User: How does this 66-residue minibinder sit on its target, a Knr4/Smi1-like domain-containing protein from Hymenobacter?

Target: MKAELITRLRRFLAQHKLFGGQPATEAQLAGAEQGLGVRFEADYRQFMALFGGSYVGVPVYGFNNCAMLPDTTVVGLTLDLRAAYRPQDRWPVLERSYVVSMTGSGDPIIINAQGLVVVFYHDCEQEDVLAATFQELIEQNLPD

Starting design: MESRKEKLERIAEAIKKIEGGEDFYKAFKKKLKKYSSSGDEDDDEAFYSLLDFLQALIMKLIKKNQ

Reply: All structures here, and the binding outcomes drawn from them, are computed rather than measured. The binder's third helix runs along the target, from Y48 against target M102 and G106, through Q55 against target Y55, to I58, M59 and I62 around target F19. From the first helix, K7, R10 and I11 meet the target loop spanning A67 to D71.

User: Does binding survive the binder mutations M59F and I62V intact?

Reply: No, it is predicted to weaken. In the starting design, M59 lies against target F19, Y55 and P143, and I62 against target H16 and F19. One side chain becomes a rigid ring and the other shrinks, but the variant cannot be placed reliably, so contacts don't explain the loss.

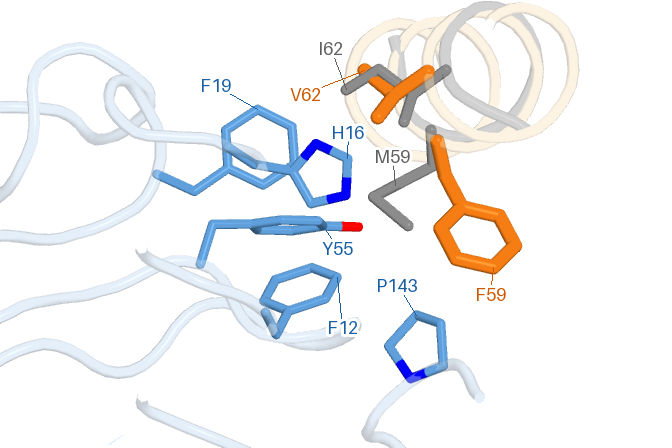
M59F and I62V overlaid on the earlier pose near target H16, F19 and Y55, with old side chains gray, new ones orange and target residues blue. Throughout, dashed lines are the polar contacts of just the one model drawn; the text follows the consensus of the predictions, so the two can differ.

User: D52S with Q55M: good idea or bad idea for binding?

Reply: Bad idea; predicted binding drops sharply. D52 rests on target G104, while Q55 touches target Y55 and hydrogen-bonds to the backbone of target M68. The new pose is uncertain, but methionine cannot replace that bond, which may contribute.

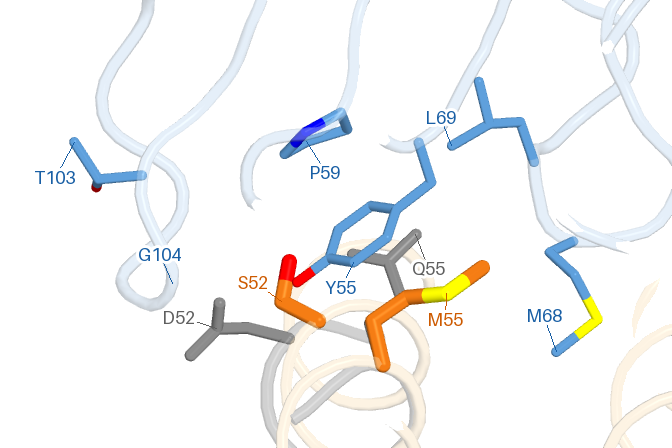
Q55M and D52S beside target Y55, M68 and G104.

User: Is the design a worse binder after L51I and K63Y than the running best?

Reply: Yes, it is predicted to bind far worse, with no dependable pose. L51 leans on target P70, whereas K63 has no lasting contact. Isoleucine branches closer to the backbone and may fit the proline poorly, though the tyrosine could also matter.

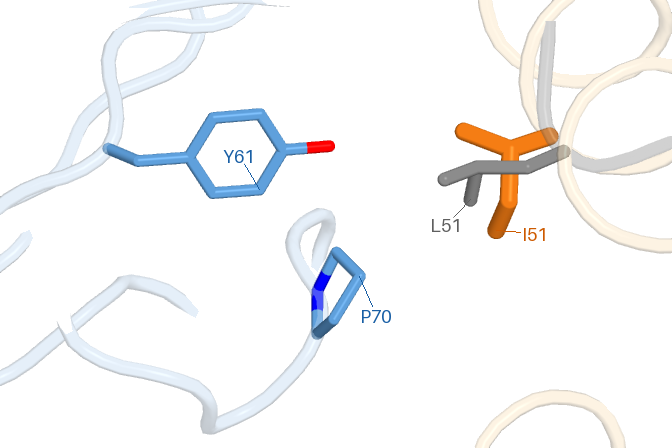
L51I beside target Y61 and P70.

User: Indicate whether Q55L with I62L raises, lowers or preserves binding.

Reply: It lowers predicted binding greatly. Leucine cannot make Q55's hydrogen bond to target M68, and at 62 it reshapes the side chain facing target H16 and F19. Either could hurt, and the new contacts are unresolved.

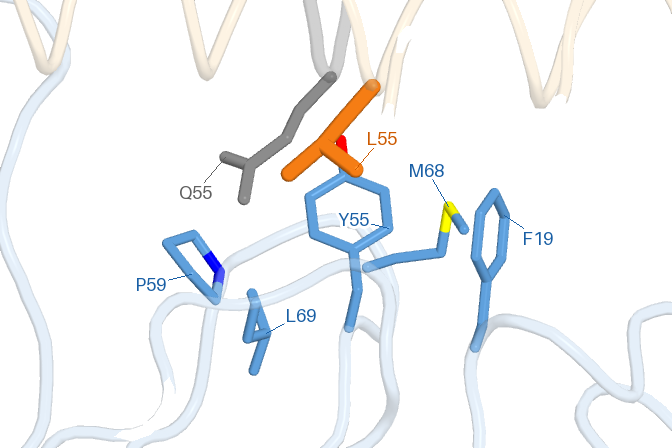
Q55L among target F19, Y55 and M68.

User: For binding, is the K7A and K29E variant an upgrade or a downgrade?

Reply: A large predicted downgrade. K7 lies against target P70 and forms a salt bridge with target D71, while K29, in the second helix, has no steady partner. Alanine offers less surface, and both mutations make the binder more negative, but without a trustworthy pose these are only possible causes.

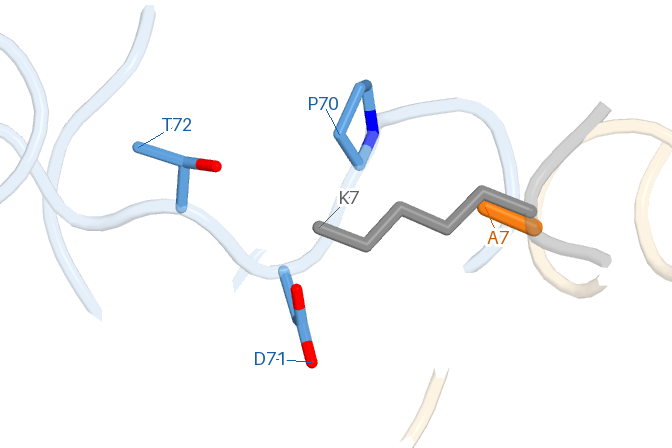
K7A overlaid on the earlier pose near target P70 and D71.

User: Is the E45D and Q55R variant a poorer binder than the running best?

Reply: Yes, poorer in the prediction, and its placement is unclear. Aspartate keeps the negative charge that E45 holds near target D123. Arginine is longer than glutamine and may not reproduce the bond to target M68.

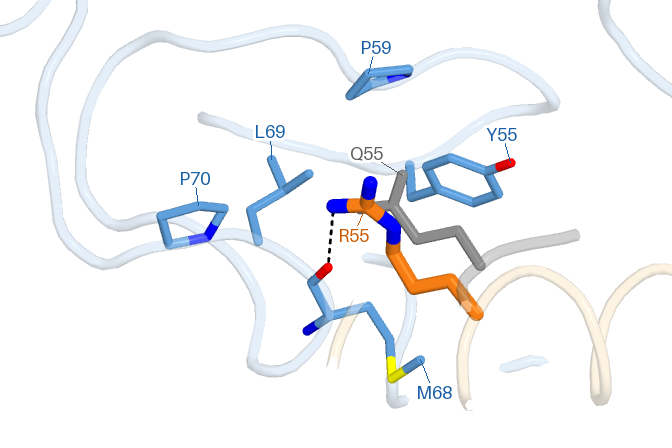
Q55R near target Y55, M68 and P70.

User: Does binding survive Y48H and I62S intact?

Reply: No, modelled binding weakens greatly. Y48 covers target M102 and G106, and I62 meets target H16 and F19. Smaller, more polar replacements plausibly give up packing at both ends of the helix, although no clear pose confirms it.

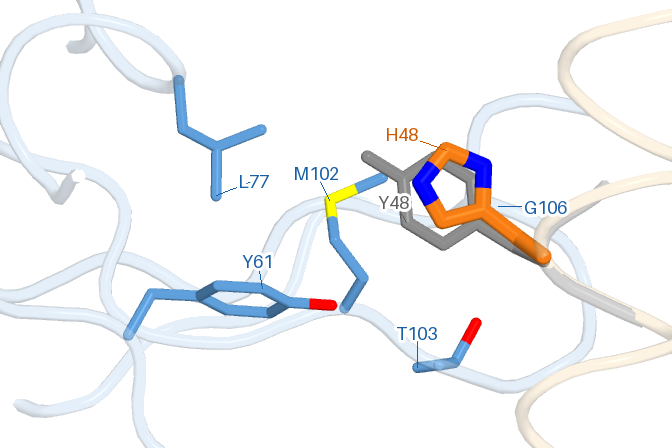
Y48H overlaid on the earlier pose near target M102 and G106.

User: R10H plus F47W: good idea or bad idea?

Reply: Bad idea; expected affinity falls steeply. R10 hydrogen-bonds to the backbone of target A67, and F47 touches target P70. Histidine may fall short of that backbone, or tryptophan may crowd the loop; the model is too uncertain to say.

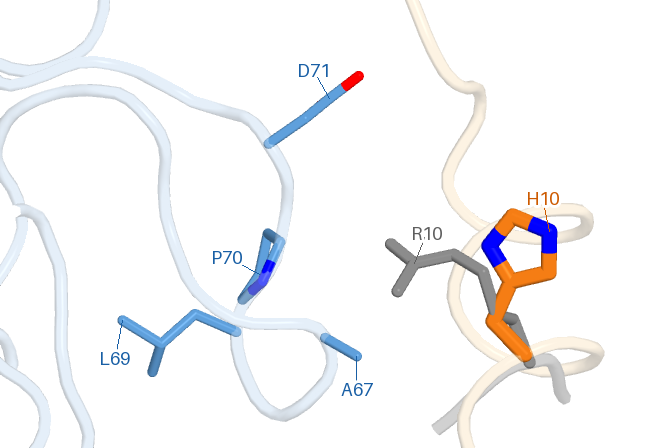
R10H overlaid on the earlier pose near target A67, L69 and D71.

User: Do E45F and A56I make a worse binder than the running best?

Reply: Yes, it is predicted to bind worse. E45F removes a like charge near target D123, and A56I enlarges a residue that only grazes target Y55. Added bulk might outweigh any electrostatic relief, but there is no reliable pose to check.

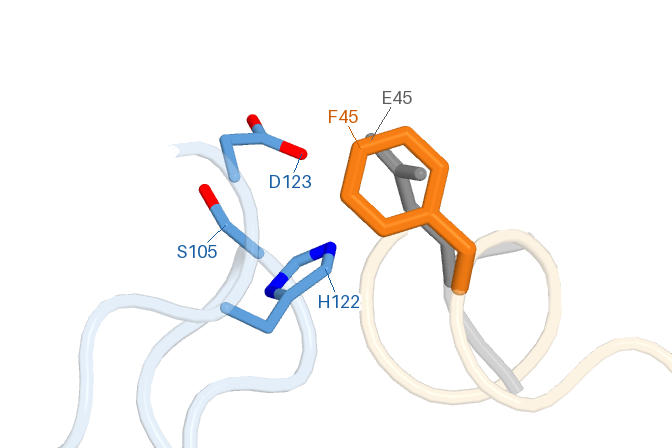
E45F beside target S105, H122 and D123.

User: Does Y48I with I58Y raise, lower or preserve binding?

Reply: It lowers computed binding a great deal, leaving the placement unsettled. Y48I removes the ring lying on target M102 and G106, while I58Y adds one against target F19 and M68. Lost coverage and crowding are both plausible.

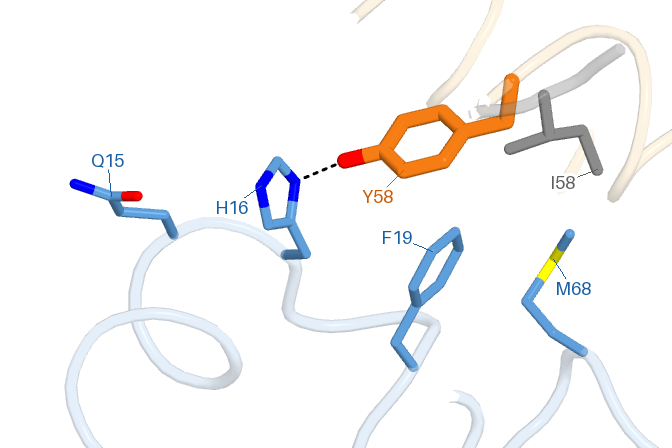
I58Y near target H16, F19 and M68.

User: Is Y48H with D52S an upgrade or a downgrade?

Reply: A predicted downgrade. Y48 and D52 together cover target M102, G104 and G106. Glycines leave the backbone exposed for close packing, which smaller side chains may do less well, though the new contacts are unknown.

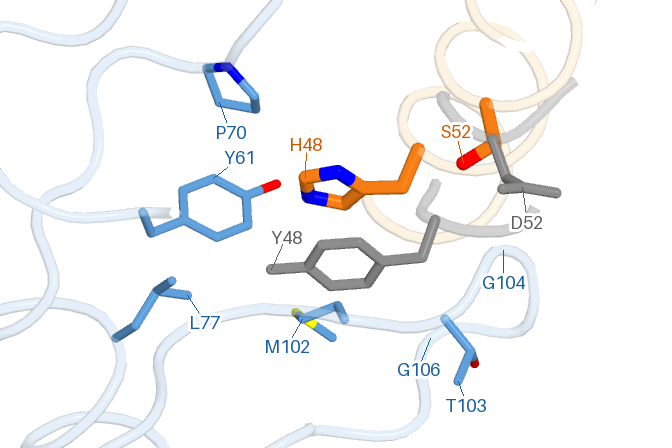
Y48H and D52S beside target M102, G104 and G106.

User: Is the F47K and L51K variant a poorer binder than the running best?

Reply: Yes, far poorer by prediction, with no credible pose. F47 and L51 both meet the nonpolar ring of target P70, where burying charged lysines is probably costly. The starting design remains the running best.

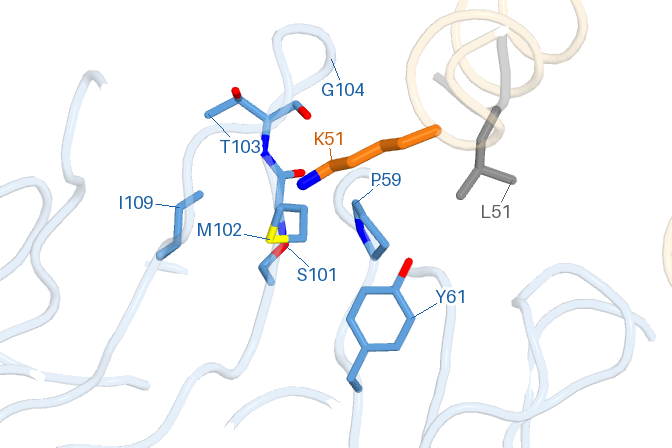
L51K overlaid on the earlier pose near target Y61, M102 and T103.

User: Does binding survive K7T and M59F intact?

Reply: Yes, and it is predicted to improve greatly, making this the running best. T7 keeps the contact with target P70 but loses the salt bridge to target D71. F59 retains target F19 and P143 and trades target Y55 for F12 and H16, so its ring seems to suit this aromatic patch. Neither mutation earns sole credit, particularly as M59F fared worse alongside I62V.

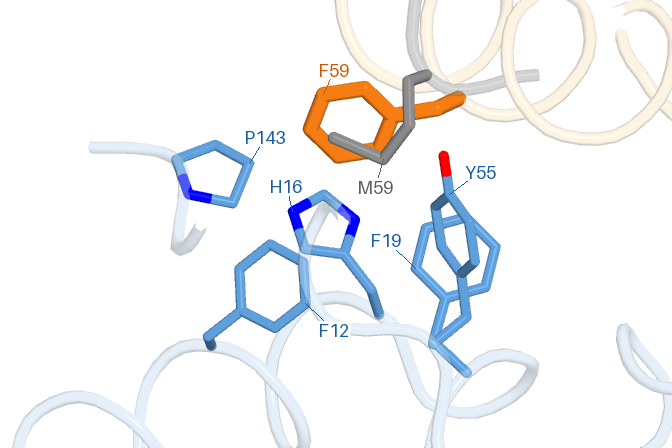
M59F among target F12, H16, F19, Y55 and P143.

User: K17G with K63L: good idea or bad idea?

Reply: Good idea, predicted affinity rises, and both mutations join the running best. Neither lysine holds a steady contact, nor does G17, but L63 settles against target F12, H16 and P143, plausibly extending the hydrophobic cluster. Elsewhere, F59 gains target Y55 and G57, Q55 adds packing against target M68, and I58 loses target F19.

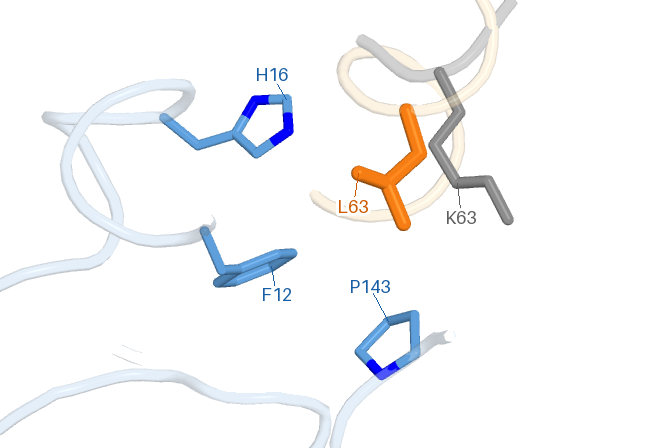
K63L beside target F12, H16 and P143.

User: Is the design a worse binder after S49I and L51N than the running best?

Reply: Yes, much worse in the prediction, and it cannot be placed with confidence. S49 shares a backbone-to-backbone hydrogen bond with target G104, a close approach that isoleucine might obstruct. Asparagine may also be too polar to replace L51 against target P70.

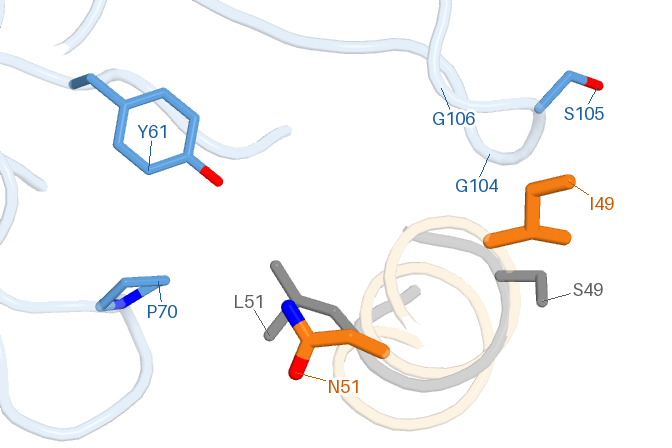
S49I and L51N near target P70, G104 and S105.

User: Indicate whether F47Y with I62V raises, lowers or preserves binding.

Reply: It preserves predicted binding, so the running best stands. F47 now only brushes target P70, as does tyrosine, which may be why the hydroxyl matters little. V62 keeps isoleucine's contacts with target H16 and F19.

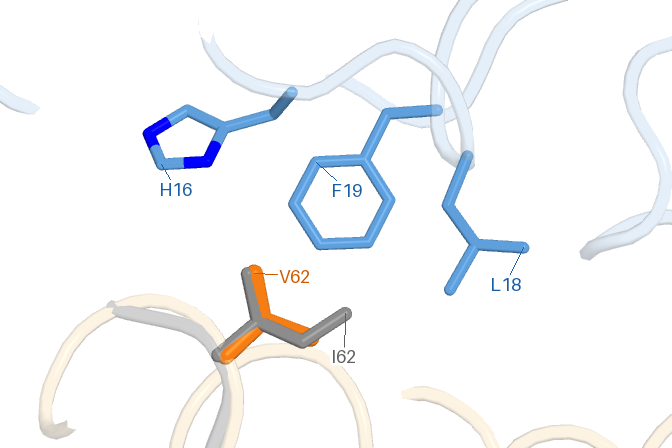
I62V beside target H16, L18 and F19.

User: Is E45K with I62V an upgrade or a downgrade?

Reply: Neither; a sideways move in predicted binding, and not carried forward. E45 lies against target S105 and H122, close to the like charge of target D123. K45 exchanges that packing for a salt bridge to the aspartate, perhaps an even trade. V62 still meets target H16 and F19, and binder A14 gains contact with target L18.

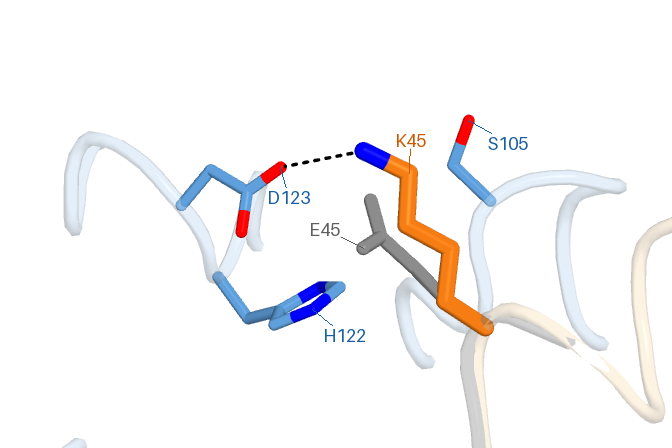
E45K near target S105, H122 and D123.

User: Is the F59W and I62G variant a poorer binder than the running best?

Reply: Yes, it is predicted to be far poorer. W59 keeps target F12, F19 and P143 but loses target Y55 and G57. G62 gives up target H16 and F19, and binder L63 and Q66 also lose that histidine. Glycine probably leaves a gap and loosens the helix, though tryptophan's bulk may share the blame.

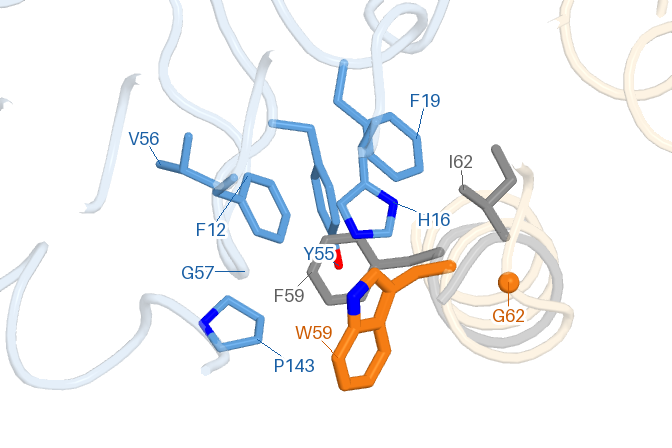
F59W and I62G among target F12, H16, F19 and Y55.

User: Does binding survive A14P and I62V intact?

Reply: Yes, predicted binding is about the same, and the running best is unchanged. A14 only skims target L18, whereas P14 rests against it, and V62 holds target H16 and F19. Binder R10 gains a salt bridge with target D71, and E45 no longer sits close to target D123. Proline's strain on a helix might offset these gains.

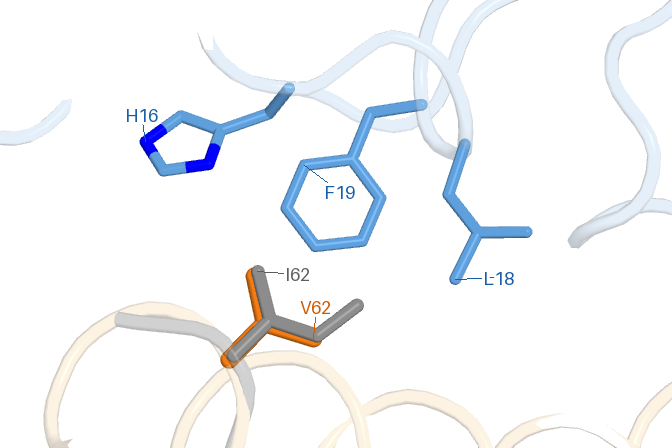
I62V next to target H16, L18 and F19.

User: Which design is best overall?

Reply: The one carrying K7T, K17G, M59F and K63L: MESRKETLERIAEAIKGIEGGEDFYKAFKKKLKKYSSSGDEDDDEAFYSLLDFLQALIFKLILKNQ

It is predicted to bind far better than the start, with a confidently modelled interface.

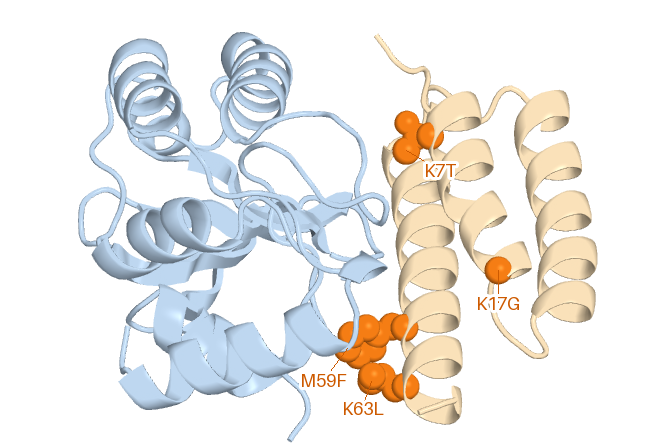
The whole final complex, with the target pale blue, the binder pale orange and side chains that differ from the start as orange spheres.

User: What does this target want from a binder?

Reply: The predictions favor hydrophobic coverage of target F12, H16, F19 and P143, with phenylalanine at binder position 59, leucine at 63 and isoleucine at 62. Valine also serves at 62 in the improved design, which leaves the first round's loss unexplained and suggests that the surrounding sequence matters.

In the middle, they favor keeping binder Q55 and R10 to hydrogen-bond with the backbone of the target's A67 to L69 loop, nonpolar I11 and I58 against target M68, and L51 against target P70. Binder Y48, S49 and D52 supply a ring, a backbone bond and close packing along target M102 to G106. Salt bridges seem less important, since the best design does without one at position 7, and variants that gain one only hold level.

The predictions argue against polar residues at 51, replacing Q55 or Y48, and cutting position 62 down to serine or glycine. Because every round pairs two mutations, each of these preferences remains an inference.